The target was a thioredoxin family protein from an unclassified Acinetobacter.

Target sequence: MKNMIDYTEDNAHDFEWFDGFAIIRFYADWCQPCVQHTHTFTCFVTQMSQDYPELKFGQVNIDHSPIVTLRHKVFGLPAILVFYQGQIIHRIAGLKSAHELRVIVYKILTNYLSQ

Starting minibinder sequence: MSEEEEEVKEDEEMLKEMLSMALKSLPSAKSKEGMLKPFKVIRTIARHLIKEAKREIKESEDEEVREAAKAELKLAKKYLKKAEEEMEKIKKMQ

All structures and binding effects described here were predicted by computation, and none was measured.

## Trial 1: E7D

E7D shortened Glu7 in the binder's first helix, which lay against target Lys73 and formed a salt bridge with it. On this prediction, the mutation would make binding essentially no different, and it was not kept. Asp7 only grazed Lys73, suggesting that this salt bridge contributed little.

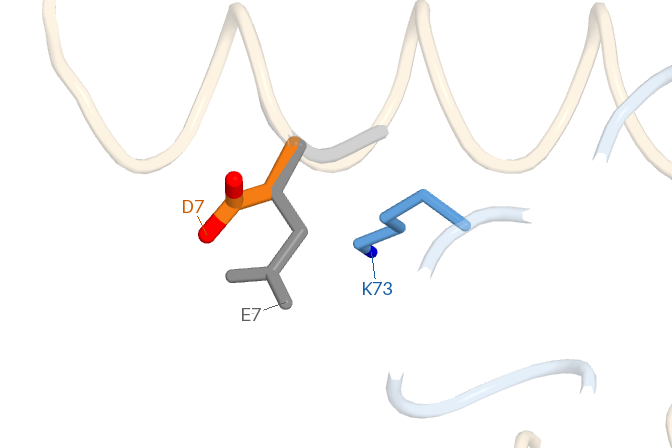
E7D beside target Lys73, with the old side chain in gray, the new one in orange and target residues in blue. The close-ups each come from a single predicted structure, whose polar contacts are dashed; some don't hold up in repeat predictions, and the text doesn't count them.

## Trial 2: S28M

S28M replaced binder Ser28, which made slight contact with target Gln32. For this variant, the predicted affinity held steady, leaving the incumbent (the best design so far) in place. Methionine reached Gln32 more fully, but covering a polar side chain probably offered little hydrophobic gain.

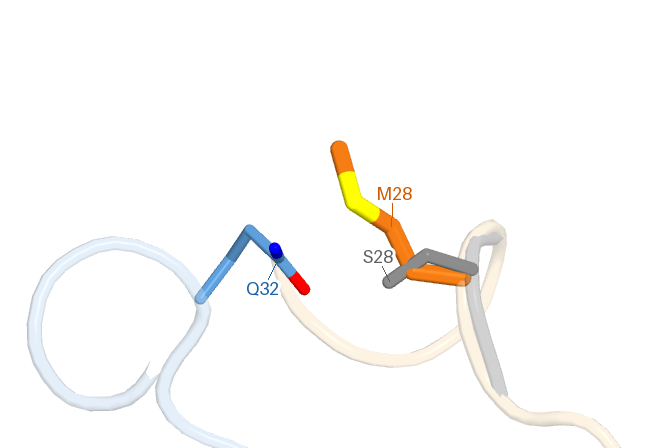
S28M beside target Gln32.

## Trial 3: E17D

E17D shortened binder Glu17, which rested against target Phe75. Once it was in the sequence, predicted affinity was higher, and the variant became the incumbent. Asp17 retained the Phe75 contact and added a hydrogen bond to the backbone of target Gly76. The shorter side chain apparently placed its carboxylate well for this loop, outweighing the loss of binder Glu10's contact with Phe75 and Met21's with Gly76.

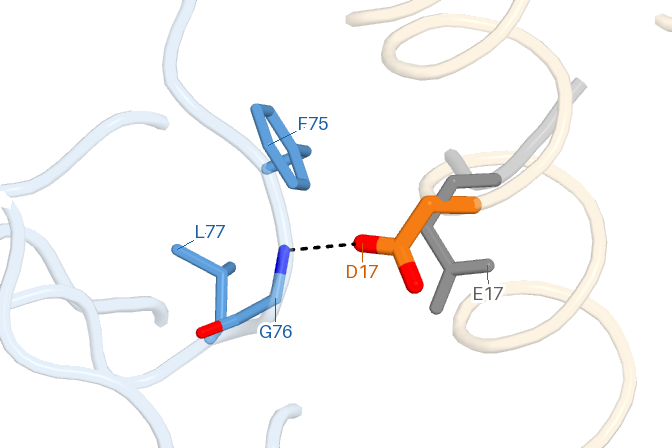
E17D with target Phe75, Gly76 and Leu77.

## Trial 4: S25F

S25F put an aromatic ring in place of binder Ser25, which touched target Trp30. After this mutation, the computed affinity was about the same, and serine was retained. Phe25 also met Trp30, while binder Asp17 lost contact with target Phe75, so any benefit from the ring may have been offset.

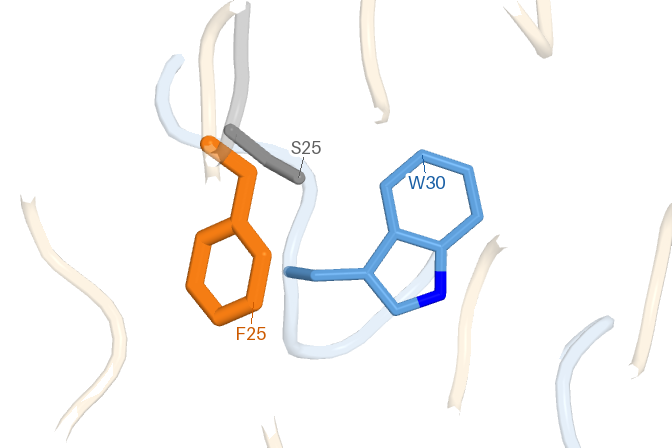
S25F beside target Trp30.

## Trial 5: D17E and M21E

D17E lengthened the binder residue that touched target Phe75 and bonded to Gly76, while M21E replaced a methionine lying against target Trp30 and Leu77. The variant was dropped, as it was predicted to bind far worse. No reliable bound arrangement emerged. Reversing the earlier gain probably contributed, as did placing a charge against two hydrophobic residues, although M21E was not tested alone.

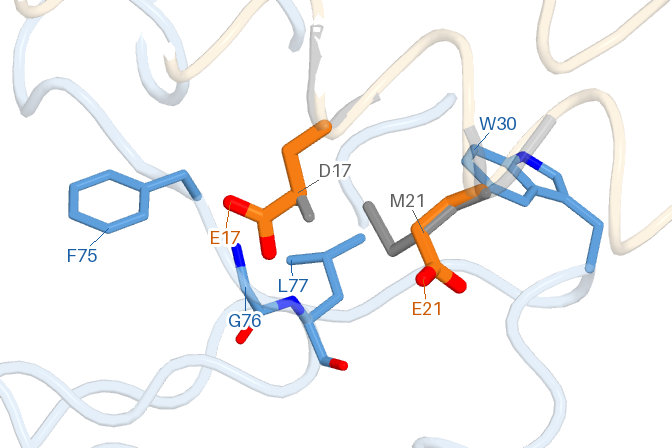
D17E and M21E overlaid on the incumbent's pose, with target Trp30, Phe75, Gly76 and Leu77.

## Trial 6: E13R

E13R reversed the charge of binder Glu13, which had no consistent contact with the target. Introducing it raised predicted binding, and it was carried forward with E17D. Arg13 reached target Phe75. Arginine's long chain and flat, positive end suit an aromatic ring, which plausibly explained the gain.

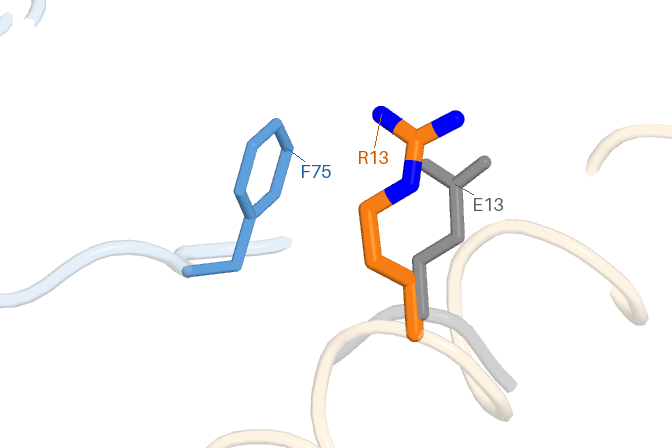
E13R beside target Phe75.

## Trial 7: E7R and A22L

E7R replaced the binder glutamate paired with target Lys73, and A22L enlarged an alanine that just brushed target Trp30. On this prediction, the pair would make binding far weaker, so neither was kept. The binder could not be placed with confidence. Repulsion between Arg7 and Lys73, crowding near Trp30, or both could have been responsible.

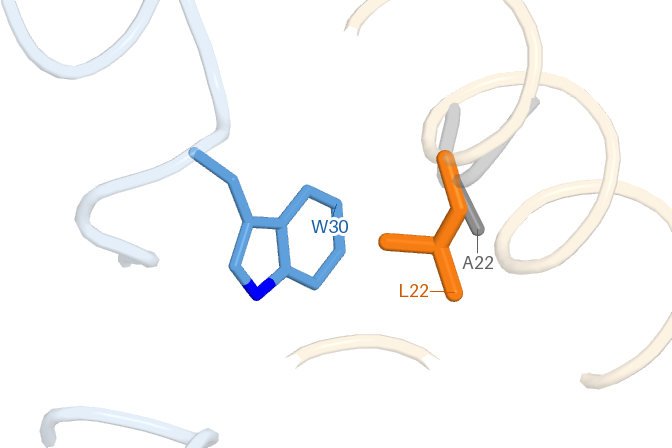
A22L beside target Trp30.

## Trial 8: A22W

A22W placed tryptophan at the same binder position, where alanine had only skimmed target Trp30. For this variant, the computed affinity declined sharply, and the incumbent stood. Trp22 contacted target Trp30 and Ile62, but binder Asp17 lost its hydrogen bond to Gly76 and binder His48 its contact with target Leu70. The bulky ring probably shifted the binder, consistent with limited room at position 22.

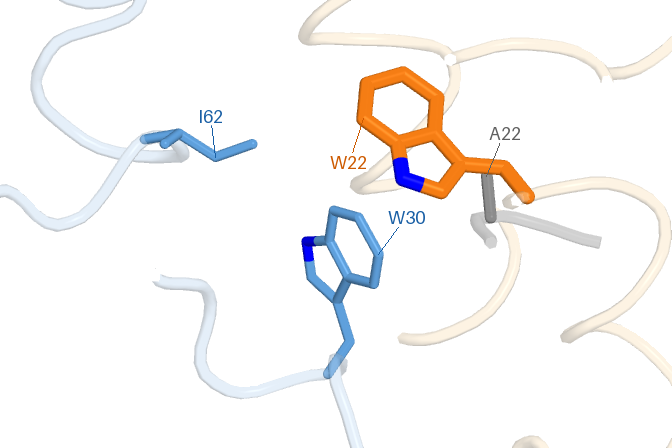
A22W with target Trp30 and Ile62.

## Trial 9: M14V and E56K

M14V shortened binder Met14, which contacted target Thr69, Leu70 and Lys73. E56K reversed a charge in the second helix, at a position without lasting target contact. Once both were in the sequence, predicted affinity was higher, and both joined the incumbent. Val14 touched only Lys73, Lys56 remained off the interface, and binder His48 lost contact with Leu70. The contacts did not explain the gain, and neither mutation could be credited alone.

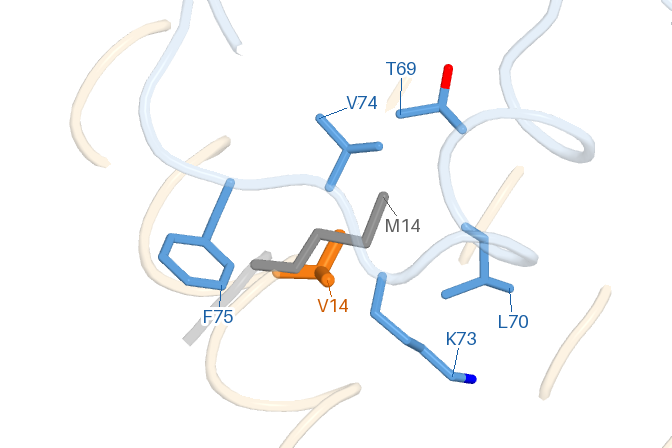
M14V with target Thr69, Leu70, Lys73, Val74 and Phe75.

## Trial 10: K37E and V41I

Both mutations lay in the binder's second helix. K37E replaced a lysine touching target Trp30 and Asp63, and V41I enlarged a valine touching Asp63. After the two changes, the predicted affinity was far lower, and they were discarded. The binding orientation became uncertain. Glu37 may have been repelled by target Asp29 and Asp63, though crowding by Ile41 could not be excluded.

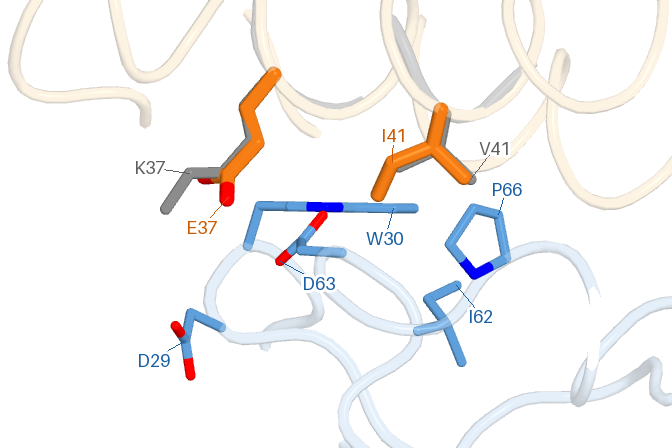
K37E and V41I overlaid on the incumbent's pose, with target Asp29, Trp30, Ile62, Asp63 and Pro66.

## Trial 11: E7D

E7D was applied to the current incumbent, in which binder Glu7 still lay against target Lys73 in a salt bridge. The variant showed no clear gain or loss in predicted binding and was not adopted. This time Asp7 preserved the salt bridge, suggesting that either acidic residue could serve.

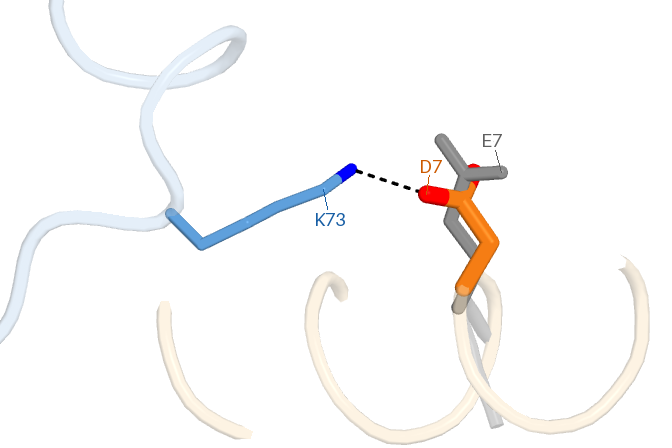
E7D beside target Lys73.

## Trial 12: V14L and S25R

V14L enlarged binder Val14, which touched target Lys73, and S25R replaced the serine next to target Trp30. Introducing them greatly lowered predicted binding, so the incumbent remained. Leu14 contacted target Leu70, Lys73 and Val74, while Arg25 lay against Trp30 and hydrogen-bonded to its backbone. Binder His48 also regained Leu70. These added contacts did not account for the decline, which could have come from either mutation.

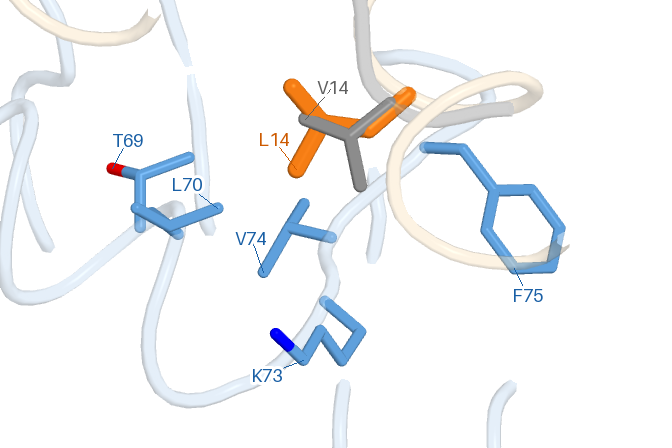
V14L with target Thr69, Leu70, Lys73, Val74 and Phe75.

## Trial 13: V41K

V41K put a long, positive side chain in place of binder Val41, which contacted target Asp63. On this prediction, it would make binding much weaker, and it was rejected. No dependable model of the complex resulted. Although lysine could in principle pair with Asp63, the site probably required a compact, nonpolar residue.

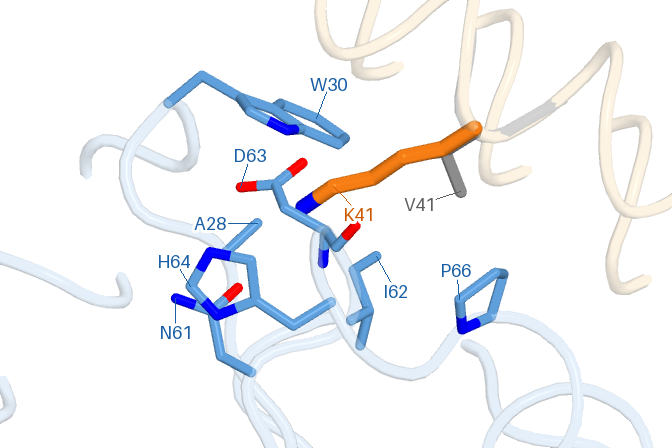
V41K overlaid on the incumbent's pose, with nearby target residues including Trp30, Ile62, Asp63 and Pro66.

## Trial 14: V14F

V14F introduced a ring at binder Val14, whose only target partner was Lys73. For this variant, the predicted affinity declined, and valine stayed. Phe14 reached target Thr69, Leu70, Lys73 and Val74, and binder Met18 gained target Ile62, but binder Glu7 and Glu10 no longer lay against Lys73. The ring may have displaced these neighbors. The methionine and leucine variants also fitted a preference for a small residue here, though both comparisons involved another mutation.

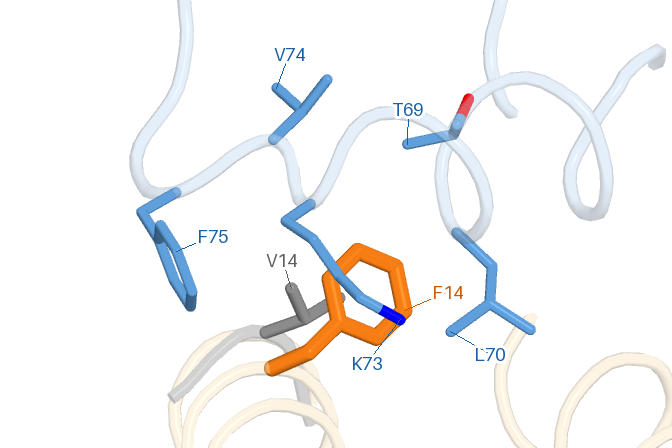
V14F with target Thr69, Leu70, Lys73, Val74 and Phe75.

## Trial 15: K37F

K37F replaced binder Lys37, which lay against target Trp30 and Asp63. Once it was in the sequence, the expected affinity was far lower, and it was not retained. The prediction did not settle on a trustworthy binding mode. Together with the K37E variant, this suggested that the site needed a flexible, positive side chain able to line Trp30 while complementing the nearby aspartates.

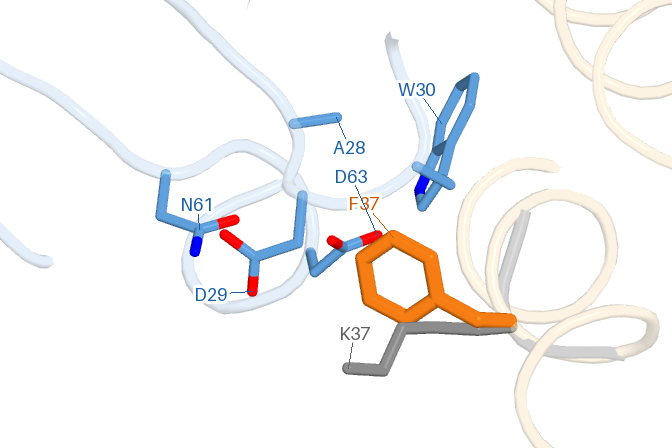
K37F overlaid on the incumbent's pose, with nearby target residues including Asp29, Trp30 and Asp63.

## Trial 16: M21L

M21L exchanged one hydrophobic residue for another where binder Met21 met target Trp30 and Leu77. After the exchange, the computed affinity was about the same, so methionine remained. Leu21 kept both contacts and added target Cys31, while binder Met18 reached target Ile62. Nonpolar character seemed to matter more here than exact shape.

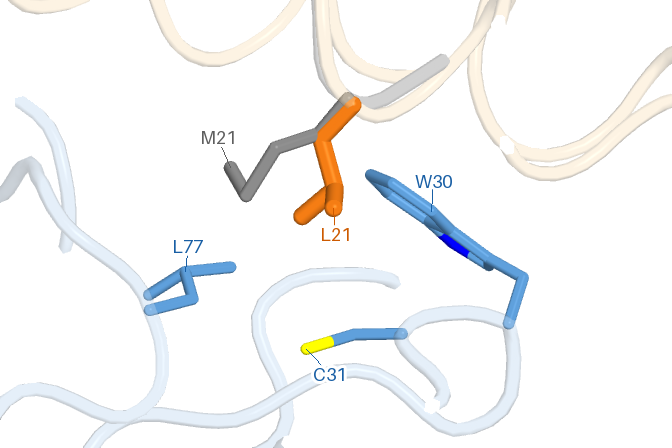
M21L with target Trp30, Cys31 and Leu77.

## Trial 17: E7D and D17N

E7D shortened the binder's salt-bridge partner for target Lys73, and D17N neutralized the aspartate that touched target Phe75 and bonded to Gly76. The variant neither gained nor lost appreciably in predicted binding, and the incumbent was unchanged. Asp7 kept the salt bridge, Asn17 bonded to the backbone of Phe75 instead, and binder Glu10 and Val14 picked up Phe75. Because E7D alone had been neutral, position 17 appeared to need a short hydrogen-bonding side chain more than a charge.

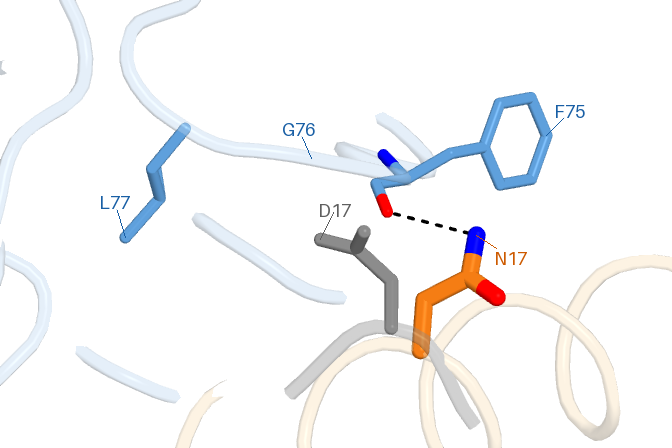
D17N with target Phe75, Gly76 and Leu77.

## Final design and target preferences

The best design carried E13R, M14V, E17D and E56K. It was predicted to bind far better than the starting design, through a confidently modelled interface.

Final sequence: MSEEEEEVKEDERVLKDMLSMALKSLPSAKSKEGMLKPFKVIRTIARHLIKEAKRKIKESEDEEVREAAKAELKLAKKYLKKAEEEMEKIKKMQ

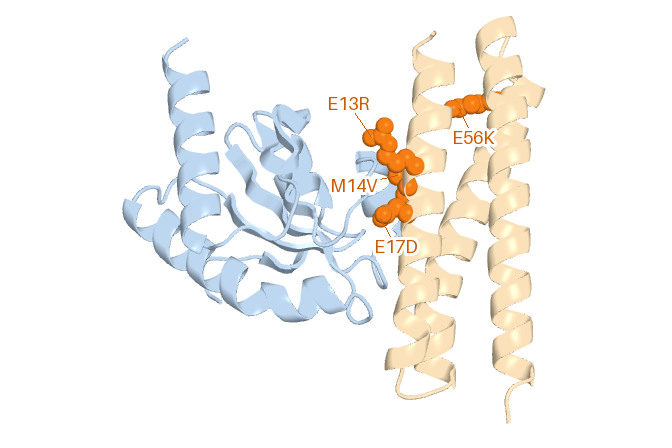
The final complex, with the target in pale blue, the binder in pale orange and the changed side chains as orange spheres.

Along the binder's first helix, the predictions favored arginine at position 13 against target Phe75, and a short polar residue at 17 bonding to the backbone of the same loop. Position 21 suited methionine or leucine against target Trp30 and Leu77. Around target Lys73, valine at 14 was preferred to phenylalanine and was accompanied by acidic residues at 7, 10 and 11, with either glutamate or aspartate accepted at 7.

In the second helix, the predictions favored lysine at 37 beside target Trp30 and Asp63, and valine at 41. Binder Pro38 also met Trp30, while Thr44, Ile45, His48 and Leu49 covered target Pro66, Ile67 and Leu70, although these binder positions were not varied.

The predictions argued against bulky rings at 14, 22 and 37 and against lysine at 41. Positive charge at 7 or 25, negative charge at 21 or 37, leucine at 14 or 22 and isoleucine at 41 were also suspect, but appeared only in paired mutations. Extra contacts alone did not ensure better predicted binding, and the gains traceable to single mutations both came at the target's Phe75–Gly76 loop.